The starting design was a 67-residue minibinder of two helices joined by an acidic loop. Its target was an NAD(P)-dependent oxidoreductase from Acidaminococcus intestini, possibly a single domain of it.

Target sequence: MPALPHRLSGLTLAIAGYGHIGRRTALKAKAMGMTVLAYNRSDKSKQMQEDGVIPVTLEEAFINGDLVSLHLAASPDTRHIVDARVLSLMKKGSYLINTSRGSLLDEKALAGAVKKGTIAGALLDVVENEPFTAESPLYGVPQIIVTPHISYATEESFVKLKQEAAENLVALMKGDRRGRLTM

Starting binder sequence: HKKKKKKEKERLKRLAAAYVISLLNKLDQESYDNKDDDDDDDDKDIKAAIDLIEYSFDYIDKELKKQ

The two are predicted to dock like this:
Amino acid sequence: MPALPHRLSGLTLAIAGYGHIGRRTALKAKAMGMTVLAYNRSDKSKQMQEDGVIPVTLEEAFINGDLVSLHLAASPDTRHIVDARVLSLMKKGSYLINTSRGSLLDEKALAGAVKKGTIAGALLDVVENEPFTAESPLYGVPQIIVTPHISYATEESFVKLKQEAAENLVALMKGDRRGRLTM
Amino acid sequence: HKKKKKKEKERLKRLAAAYVISLLNKLDQESYDNKDDDDDDDDKDIKAAIDLIEYSFDYIDKELKKQ
């Protein structure tokens, strides 16, 4: 493996759910210089330690992550597992990432946490009620970015991702409320 | 001042990193759905993530200097 840039060193990624996707993302994030913490309902601490990933409780993941990425399956036990109390544990300036299931996250609680400045924002590929509309509690909160389900596998879609990321970075710097809805 | 500017840069870098994590999640999900899970795909995913990081950090640096 060639030497990877350490542009992400100093950042802590917390993975909630250490299944196939969570583990692969954790390994790639480690290769890019991040410290990685992981929570899993069943005990995977041996695999995590072999991977160089620090096993933590769910609460420790939210307390210590600069970024928290959700990888839990949807079930009655995980519905709104990320609620107002859990969000209140997160570090000021941190981000929540959910590309897994919309039901994991209490969206009114998230909107409240972001508006209060408890966390810096969120990147959501999934929402509880699709399609994403103005009736959502997330609507109009510029630090909560809802992306439509889009494949990033093609060169054309990756160029668009880079342009969109740059535009959103600039918009957040300026407080611009340009549409985050791409439906 | 220098302290406020450093904090803003760190916040923007966390957002850029969040985009990287989101990208990695989605690429791994697409690879898993297609049952194509070899090491060459992992290298492509990492290269895409690095490209996104470099683009985003360069863009942040340029925009902060304009202000």

All binding outcomes here were predictions, drawn from computed structures of the complex rather than from measurements.

The binder's first helix laid Leu15, Ala18, Tyr19 and Ile21 against a largely nonpolar surface that included target Tyr95, Ile97 and Leu123. Farther along, binder Asn25 and Lys26 reached a polar patch around target Thr99 and Asp125. The second helix ran from target Lys28 past Phe158 to Met173, and binder aspartates paired with target Arg24 and Lys28. Each variant was built on the best design so far, called the baseline, and compared with it.

## Variant 1: position 37

Glutamate went in place of binder Asp37, a loop residue that formed a salt bridge with target Arg24. Computed binding was about unchanged, and the baseline stayed. Glu37 found no lasting partner on the target, which suggested that this loop salt bridge contributed little.

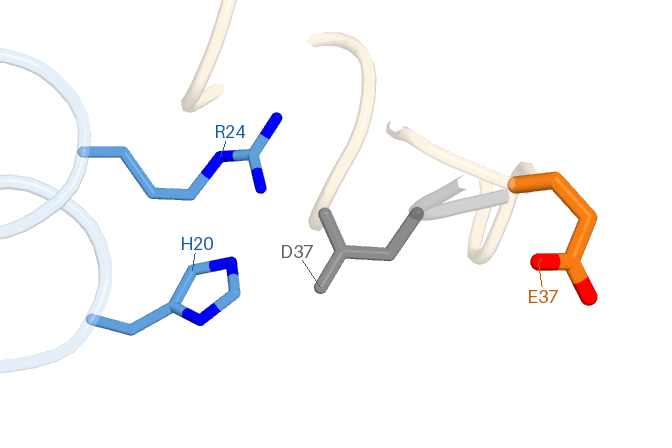
Glutamate (orange) in place of binder Asp37 (gray), with target His20 and Arg24 in blue. Dashes in these pictures mark polar contacts in a single prediction; the text goes by what most predictions agree on, which may be fewer bonds.

## Variant 2: position 8

Tyrosine was put in place of binder Glu8, which only grazed target Met173 from early in the first helix. The mutation was computed to be favorable and entered the baseline. Tyr8 rested against target Asp176, and binder Asp28 gained a hydrogen bond to target Thr25. A broad, neutral ring probably suited the neighborhood of an aspartate better than another negative charge did.

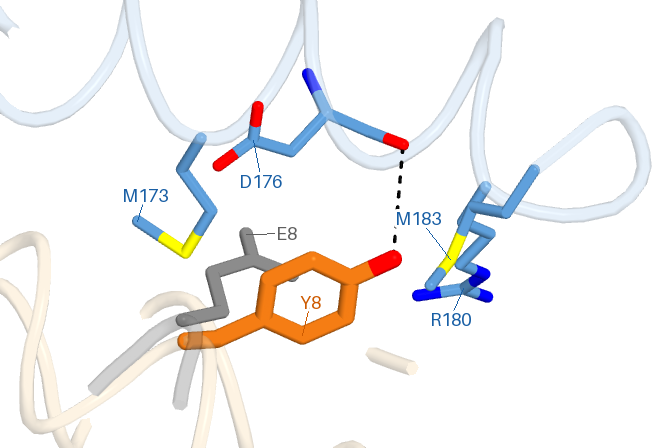
Tyrosine in place of binder Glu8, with target Met173, Asp176 and Arg180.

## Variant 3: position 19

This variant had arginine in place of binder Tyr19, which touched target Leu123, Ile145, Leu161 and Ala165 and hydrogen-bonded to Asn168. It was inferior by the score. Of those partners, Arg19 kept only Leu123 and Ala165. A flexible, charged chain was likely a poor substitute for a ring in this mostly hydrophobic pocket.

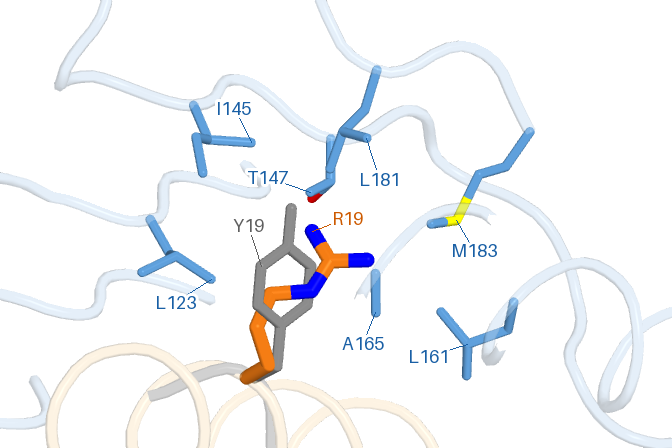
Arginine in place of binder Tyr19, with target Leu123, Ile145, Leu161 and Ala165.

## Variant 4: positions 18 and 23

The first helix received leucine in place of Ala18 and valine in place of Leu23. The alanine had sat against target Tyr95, Ile97 and Leu123, and the original leucine against target Tyr152, Phe158 and Leu161. Computed binding went down sharply.

Leu18 additionally reached target Leu67, while Val23 lost target Tyr152. The larger residue may have crowded a tight site, and valine is shorter and less suited to helices than leucine, but the two effects could not be separated.

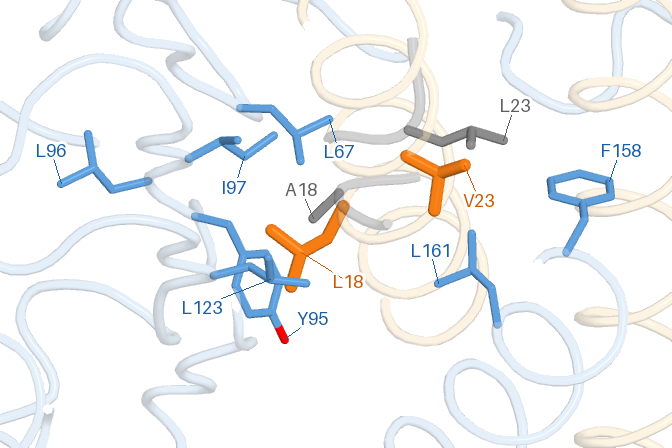
Leucine in place of binder Ala18 and valine in place of Leu23, with target Leu67, Tyr95, Ile97, Phe158 and Leu161.

## Variant 5: position 23

Glutamine was tried in place of binder Leu23, the neighbor of target Tyr152, Phe158 and Leu161. This was computed to be unfavorable. Gln23 made no persistent contact with the target, presumably because its polar amide was a poor match for that aromatic and aliphatic cluster.

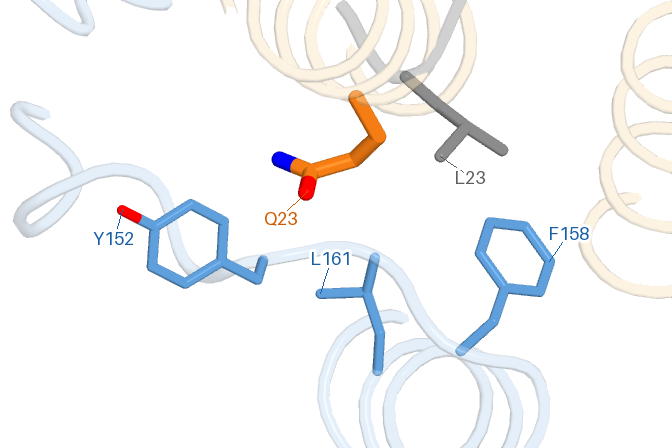
Glutamine in place of binder Leu23, with target Tyr152, Phe158 and Leu161.

## Variant 6: position 24

Serine went in place of binder Leu24, which lay against target Lys28. By the score, the variant was far inferior. Ser24 hydrogen-bonded to the same lysine, while binder Leu12 lost touch with target Leu169 and Leu172. Lysine has a long hydrocarbon stem, and covering it was probably worth more than the new hydrogen bond.

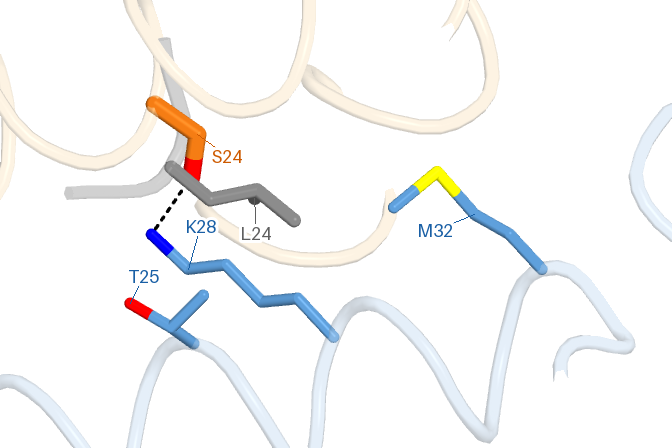
Serine in place of binder Leu24, with target Thr25, Lys28 and Met32.

## Variant 7: position 28

Lysine was put in place of binder Asp28, which formed salt bridges with target Arg24 and Lys28 and a hydrogen bond with Thr25. Computed binding went down steeply. The new lysine still touched target Arg24, but brought its positive charge close to both basic residues. Attraction had most likely turned into repulsion.

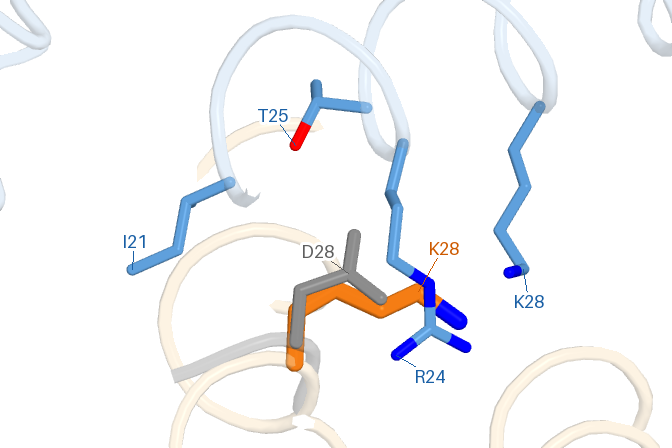
Lysine in place of binder Asp28, with target Arg24, Thr25 and Lys28.

## Variant 8: positions 8 and 59

This variant combined phenylalanine in place of binder Tyr8, which touched target Asp176, with glycine in place of binder Tyr59, which met target Ala166 and Val170 from the second helix. The pair was computed to be strongly unfavorable.

The binder could not be placed reliably on the target, so no contacts explained the result. Glycine removes the side chain and tends to destabilize helices, making it a plausible cause, but neither mutation was tried alone.

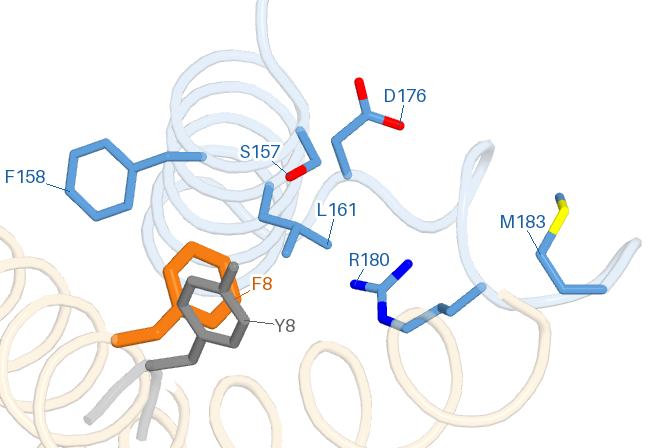
Phenylalanine in place of binder Tyr8, with target residues including Asp176, Arg180 and Met183.

## Variant 9: positions 25 and 30

The binder received glutamine in place of Asn25 and lysine in place of Glu30, both in the first helix. Asn25 had hydrogen-bonded to target Thr25, Ser69, His71 and Thr99, and Glu30 to target Ser151 and the backbone of Tyr152. Computed binding went down.

Gln25 kept the hydrogen bonds except that to target Thr25, whereas Lys30 had no stable partner. Either the longer amide or the loss of the glutamate's bonds could have been responsible.

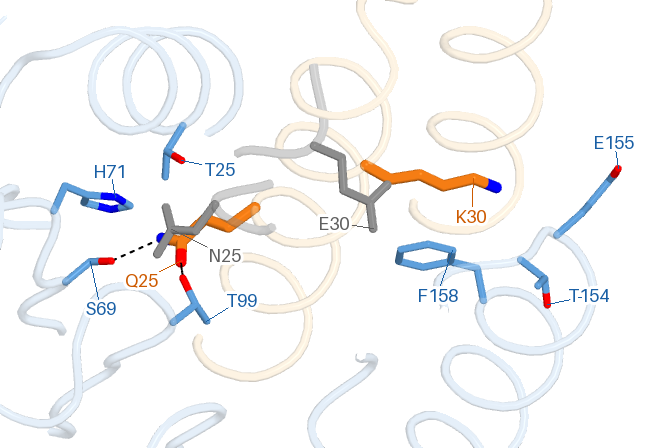
Glutamine in place of binder Asn25 and lysine in place of Glu30, with target residues including Thr25, Ser69, His71 and Thr99.

## Variant 10: position 21

Tryptophan went in place of binder Ile21, which touched Leu13 on a target strand. The result was much inferior by the score. Trp21 left that partner for target Leu8, Lys28, Ala29, Met32 and Met34, while binder Tyr8 and Arg11 both lost target Asp176. The bulky ring may have disturbed the seating of the helix, outweighing its new local contacts.

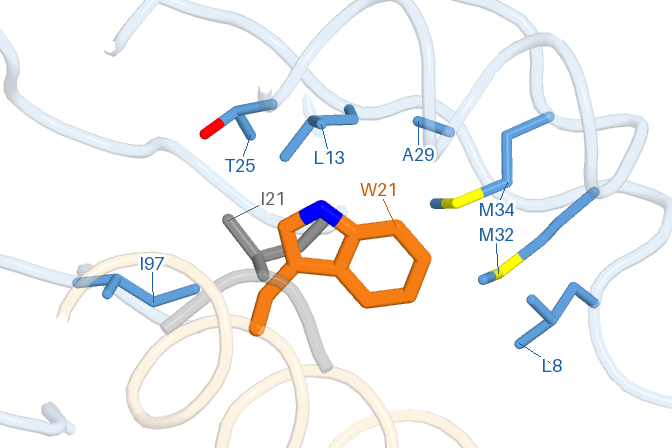
Tryptophan in place of binder Ile21, with target Leu8, Leu13, Ala29, Met32 and Met34.

## Variant 11: position 24

Threonine was tried in place of binder Leu24, beside target Lys28. The mutation was computed to be unfavorable, though the drop was smaller than with serine. Thr24 still lay against the lysine. Its methyl group perhaps preserved part of leucine's nonpolar contact, which fitted the predicted order of leucine, then threonine, then serine.

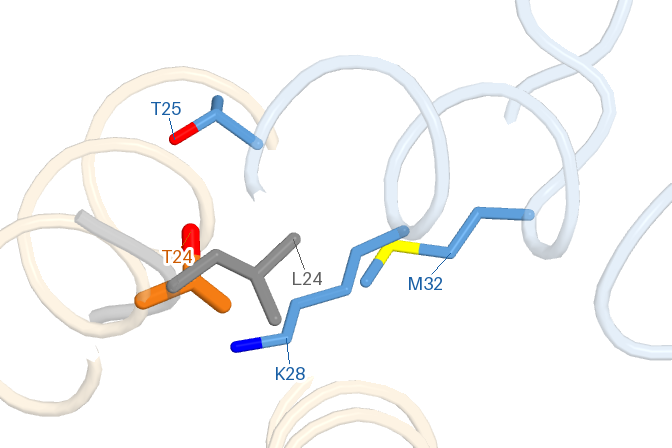
Threonine in place of binder Leu24, with target Thr25, Lys28 and Met32.

## Variant 12: position 28

Glutamine was put in place of binder Asp28, the salt-bridge partner of target Arg24 and Lys28. Computed binding held roughly level, and the baseline kept its aspartate. Gln28 hydrogen-bonded to both basic residues and touched target Ile21. Together with the lysine variant, this implied that a neutral hydrogen-bonding group could serve here, whereas a positive charge could not.

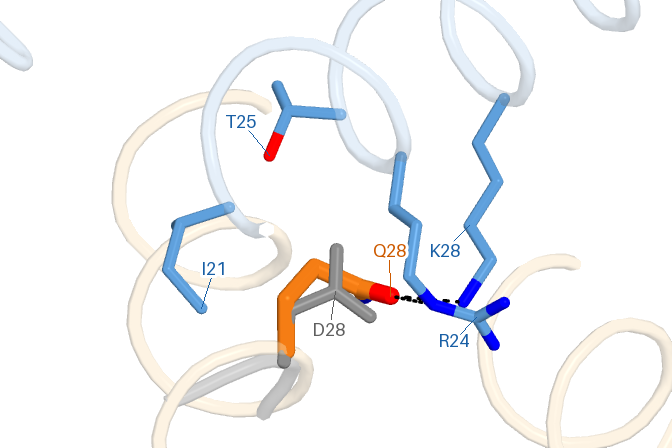
Glutamine in place of binder Asp28, with target Ile21, Arg24 and Lys28.

## Variant 13: positions 48 and 63

The binder's second helix received glutamate in place of Ala48, which touched target Phe158, and arginine in place of Glu63, which touched target Val170 and Met173. This variant was inferior by the score. Glu48 formed a salt bridge with target Lys162, and Arg63 merely brushed target Lys174. The new ion pair apparently did not repay the nonpolar contacts lost at the two sites, though each mutation's share was unknown.

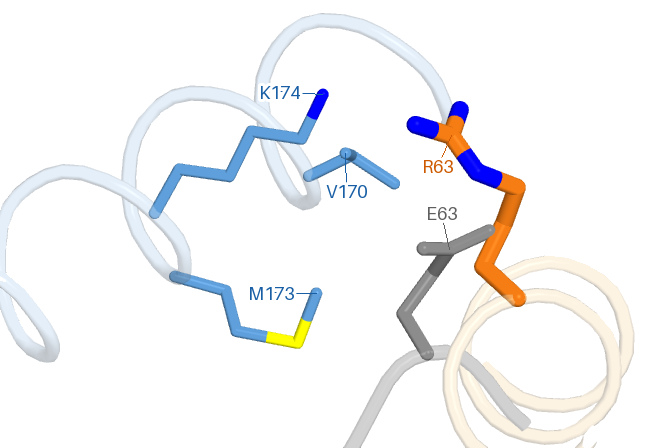
Arginine in place of binder Glu63, with target Val170, Met173 and Lys174.

## Variant 14: positions 8 and 25

Asparagine went in place of binder Tyr8, next to target Asp176, and tyrosine in place of binder Asn25, which bonded to target Thr25, Ser69, His71 and Thr99. Together they were computed to be unfavorable.

Asn8 held no lasting contact, Tyr25 hydrogen-bonded to target Asp125 and His149, and the binder shifted on the target. Losing the ring at position 8 and fitting one into the polar site could each have contributed.

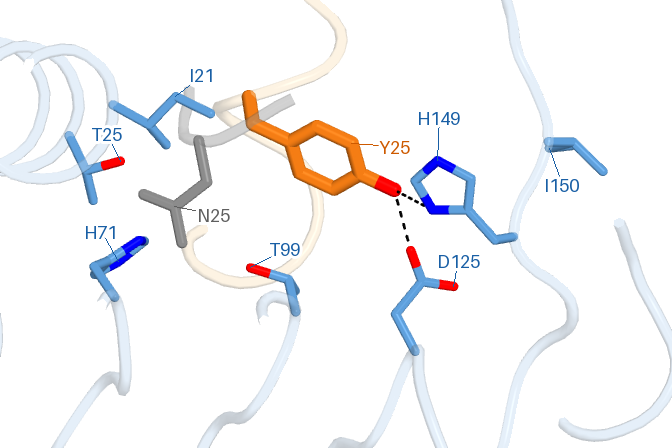
Tyrosine in place of binder Asn25, with target His71, Thr99, Asp125 and His149.

## Variant 15: positions 15 and 60

The binder received phenylalanine in place of Leu15 and leucine in place of Ile60. Leu15 had touched target Tyr95, Asn168, Leu169 and Leu172, and Ile60 had met the same Leu169 from the second helix. Computed binding went up, and both mutations joined the baseline.

Phe15 kept the old partners and added target Ile145, while Leu60 extended its contact to target Val170 and Met173. The pair probably filled this hydrophobic surface more completely, although neither could be credited alone.

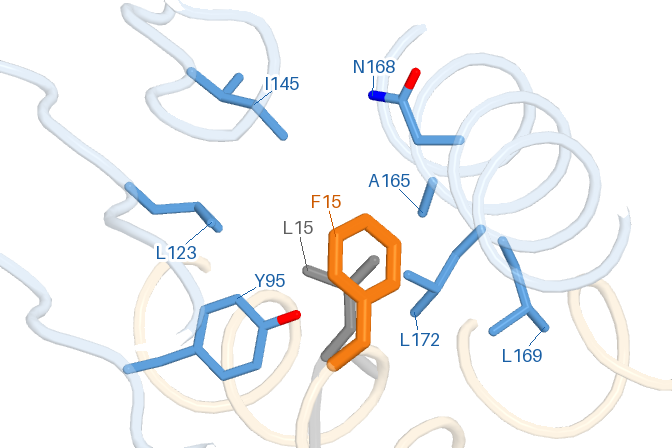
Phenylalanine in place of binder Leu15, with target Tyr95, Ile145, Asn168, Leu169 and Leu172.

## Variant 16: positions 19 and 37

Arginine in place of binder Tyr19 was combined with glutamate in place of Asp37. In this baseline, Tyr19 lay among target Leu123, Ile145, Leu161 and Ala165 and hydrogen-bonded to Glu164 and Asn168, while Asp37 had no regular partner. By the score, the combination was inferior.

Arg19 bonded to target Asn168 but lost Ile145, Leu161 and Glu164, and Glu37 stayed unengaged. Given the earlier single mutations, losing the tyrosine was the likelier cause.

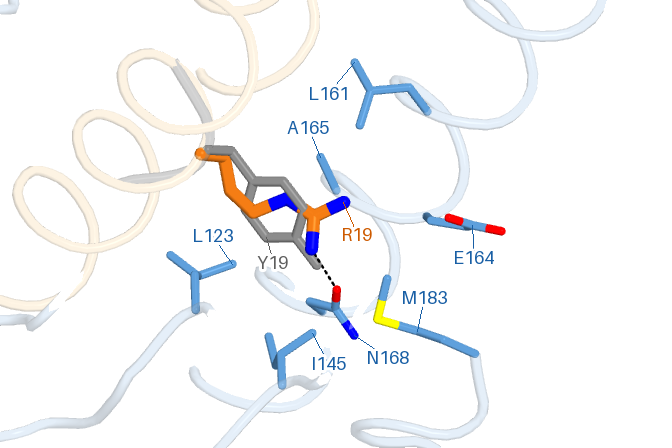
Arginine in place of binder Tyr19, with target Leu123, Ile145, Leu161, Glu164 and Asn168.

## The resulting design and the target's preferences

The best design overall was variant 15, with tyrosine in place of Glu8, phenylalanine in place of Leu15 and leucine in place of Ile60. It was superior to the start by the score, and its interface was predicted with confidence.

Final binder sequence: HKKKKKKYKERLKRFAAAYVISLLNKLDQESYDNKDDDDDDDDKDIKAAIDLIEYSFDYLDKELKKQ

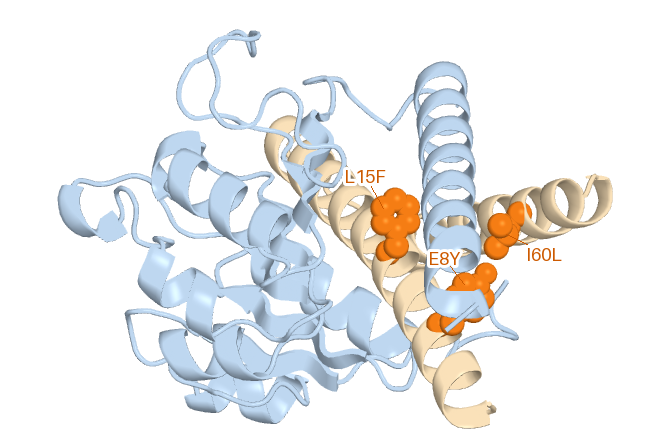
The whole final complex, with the target pale blue, the binder pale orange and the side chains that differ from the start as orange spheres.

The predictions favored a closely fitted hydrophobic face on the binder's first helix: tyrosine at 19 for the pocket around target Leu123, isoleucine at 21, leucine at 23 for target Tyr152, Phe158 and Leu161, and leucine at 24 along target Lys28. Toward target Leu169 through Asp176, they favored tyrosine at binder position 8 and, as a pair, phenylalanine at 15 with leucine at 60. Facing target Arg24 and Lys28, binder position 28 accepted aspartate or glutamine, while loop position 37 accepted either acid. Binder Ala18, Asn25, Glu30, Ala48, Tyr59 and Glu63 seemed worth keeping, though they were changed only in pairs.

The predictions disfavored positive charge at binder positions 19 and 28, polar replacements for the leucines at 23 and 24, and the bulk of tryptophan at 21. They generally favored preserving a snug nonpolar contact over trading it for a new hydrogen bond or salt bridge.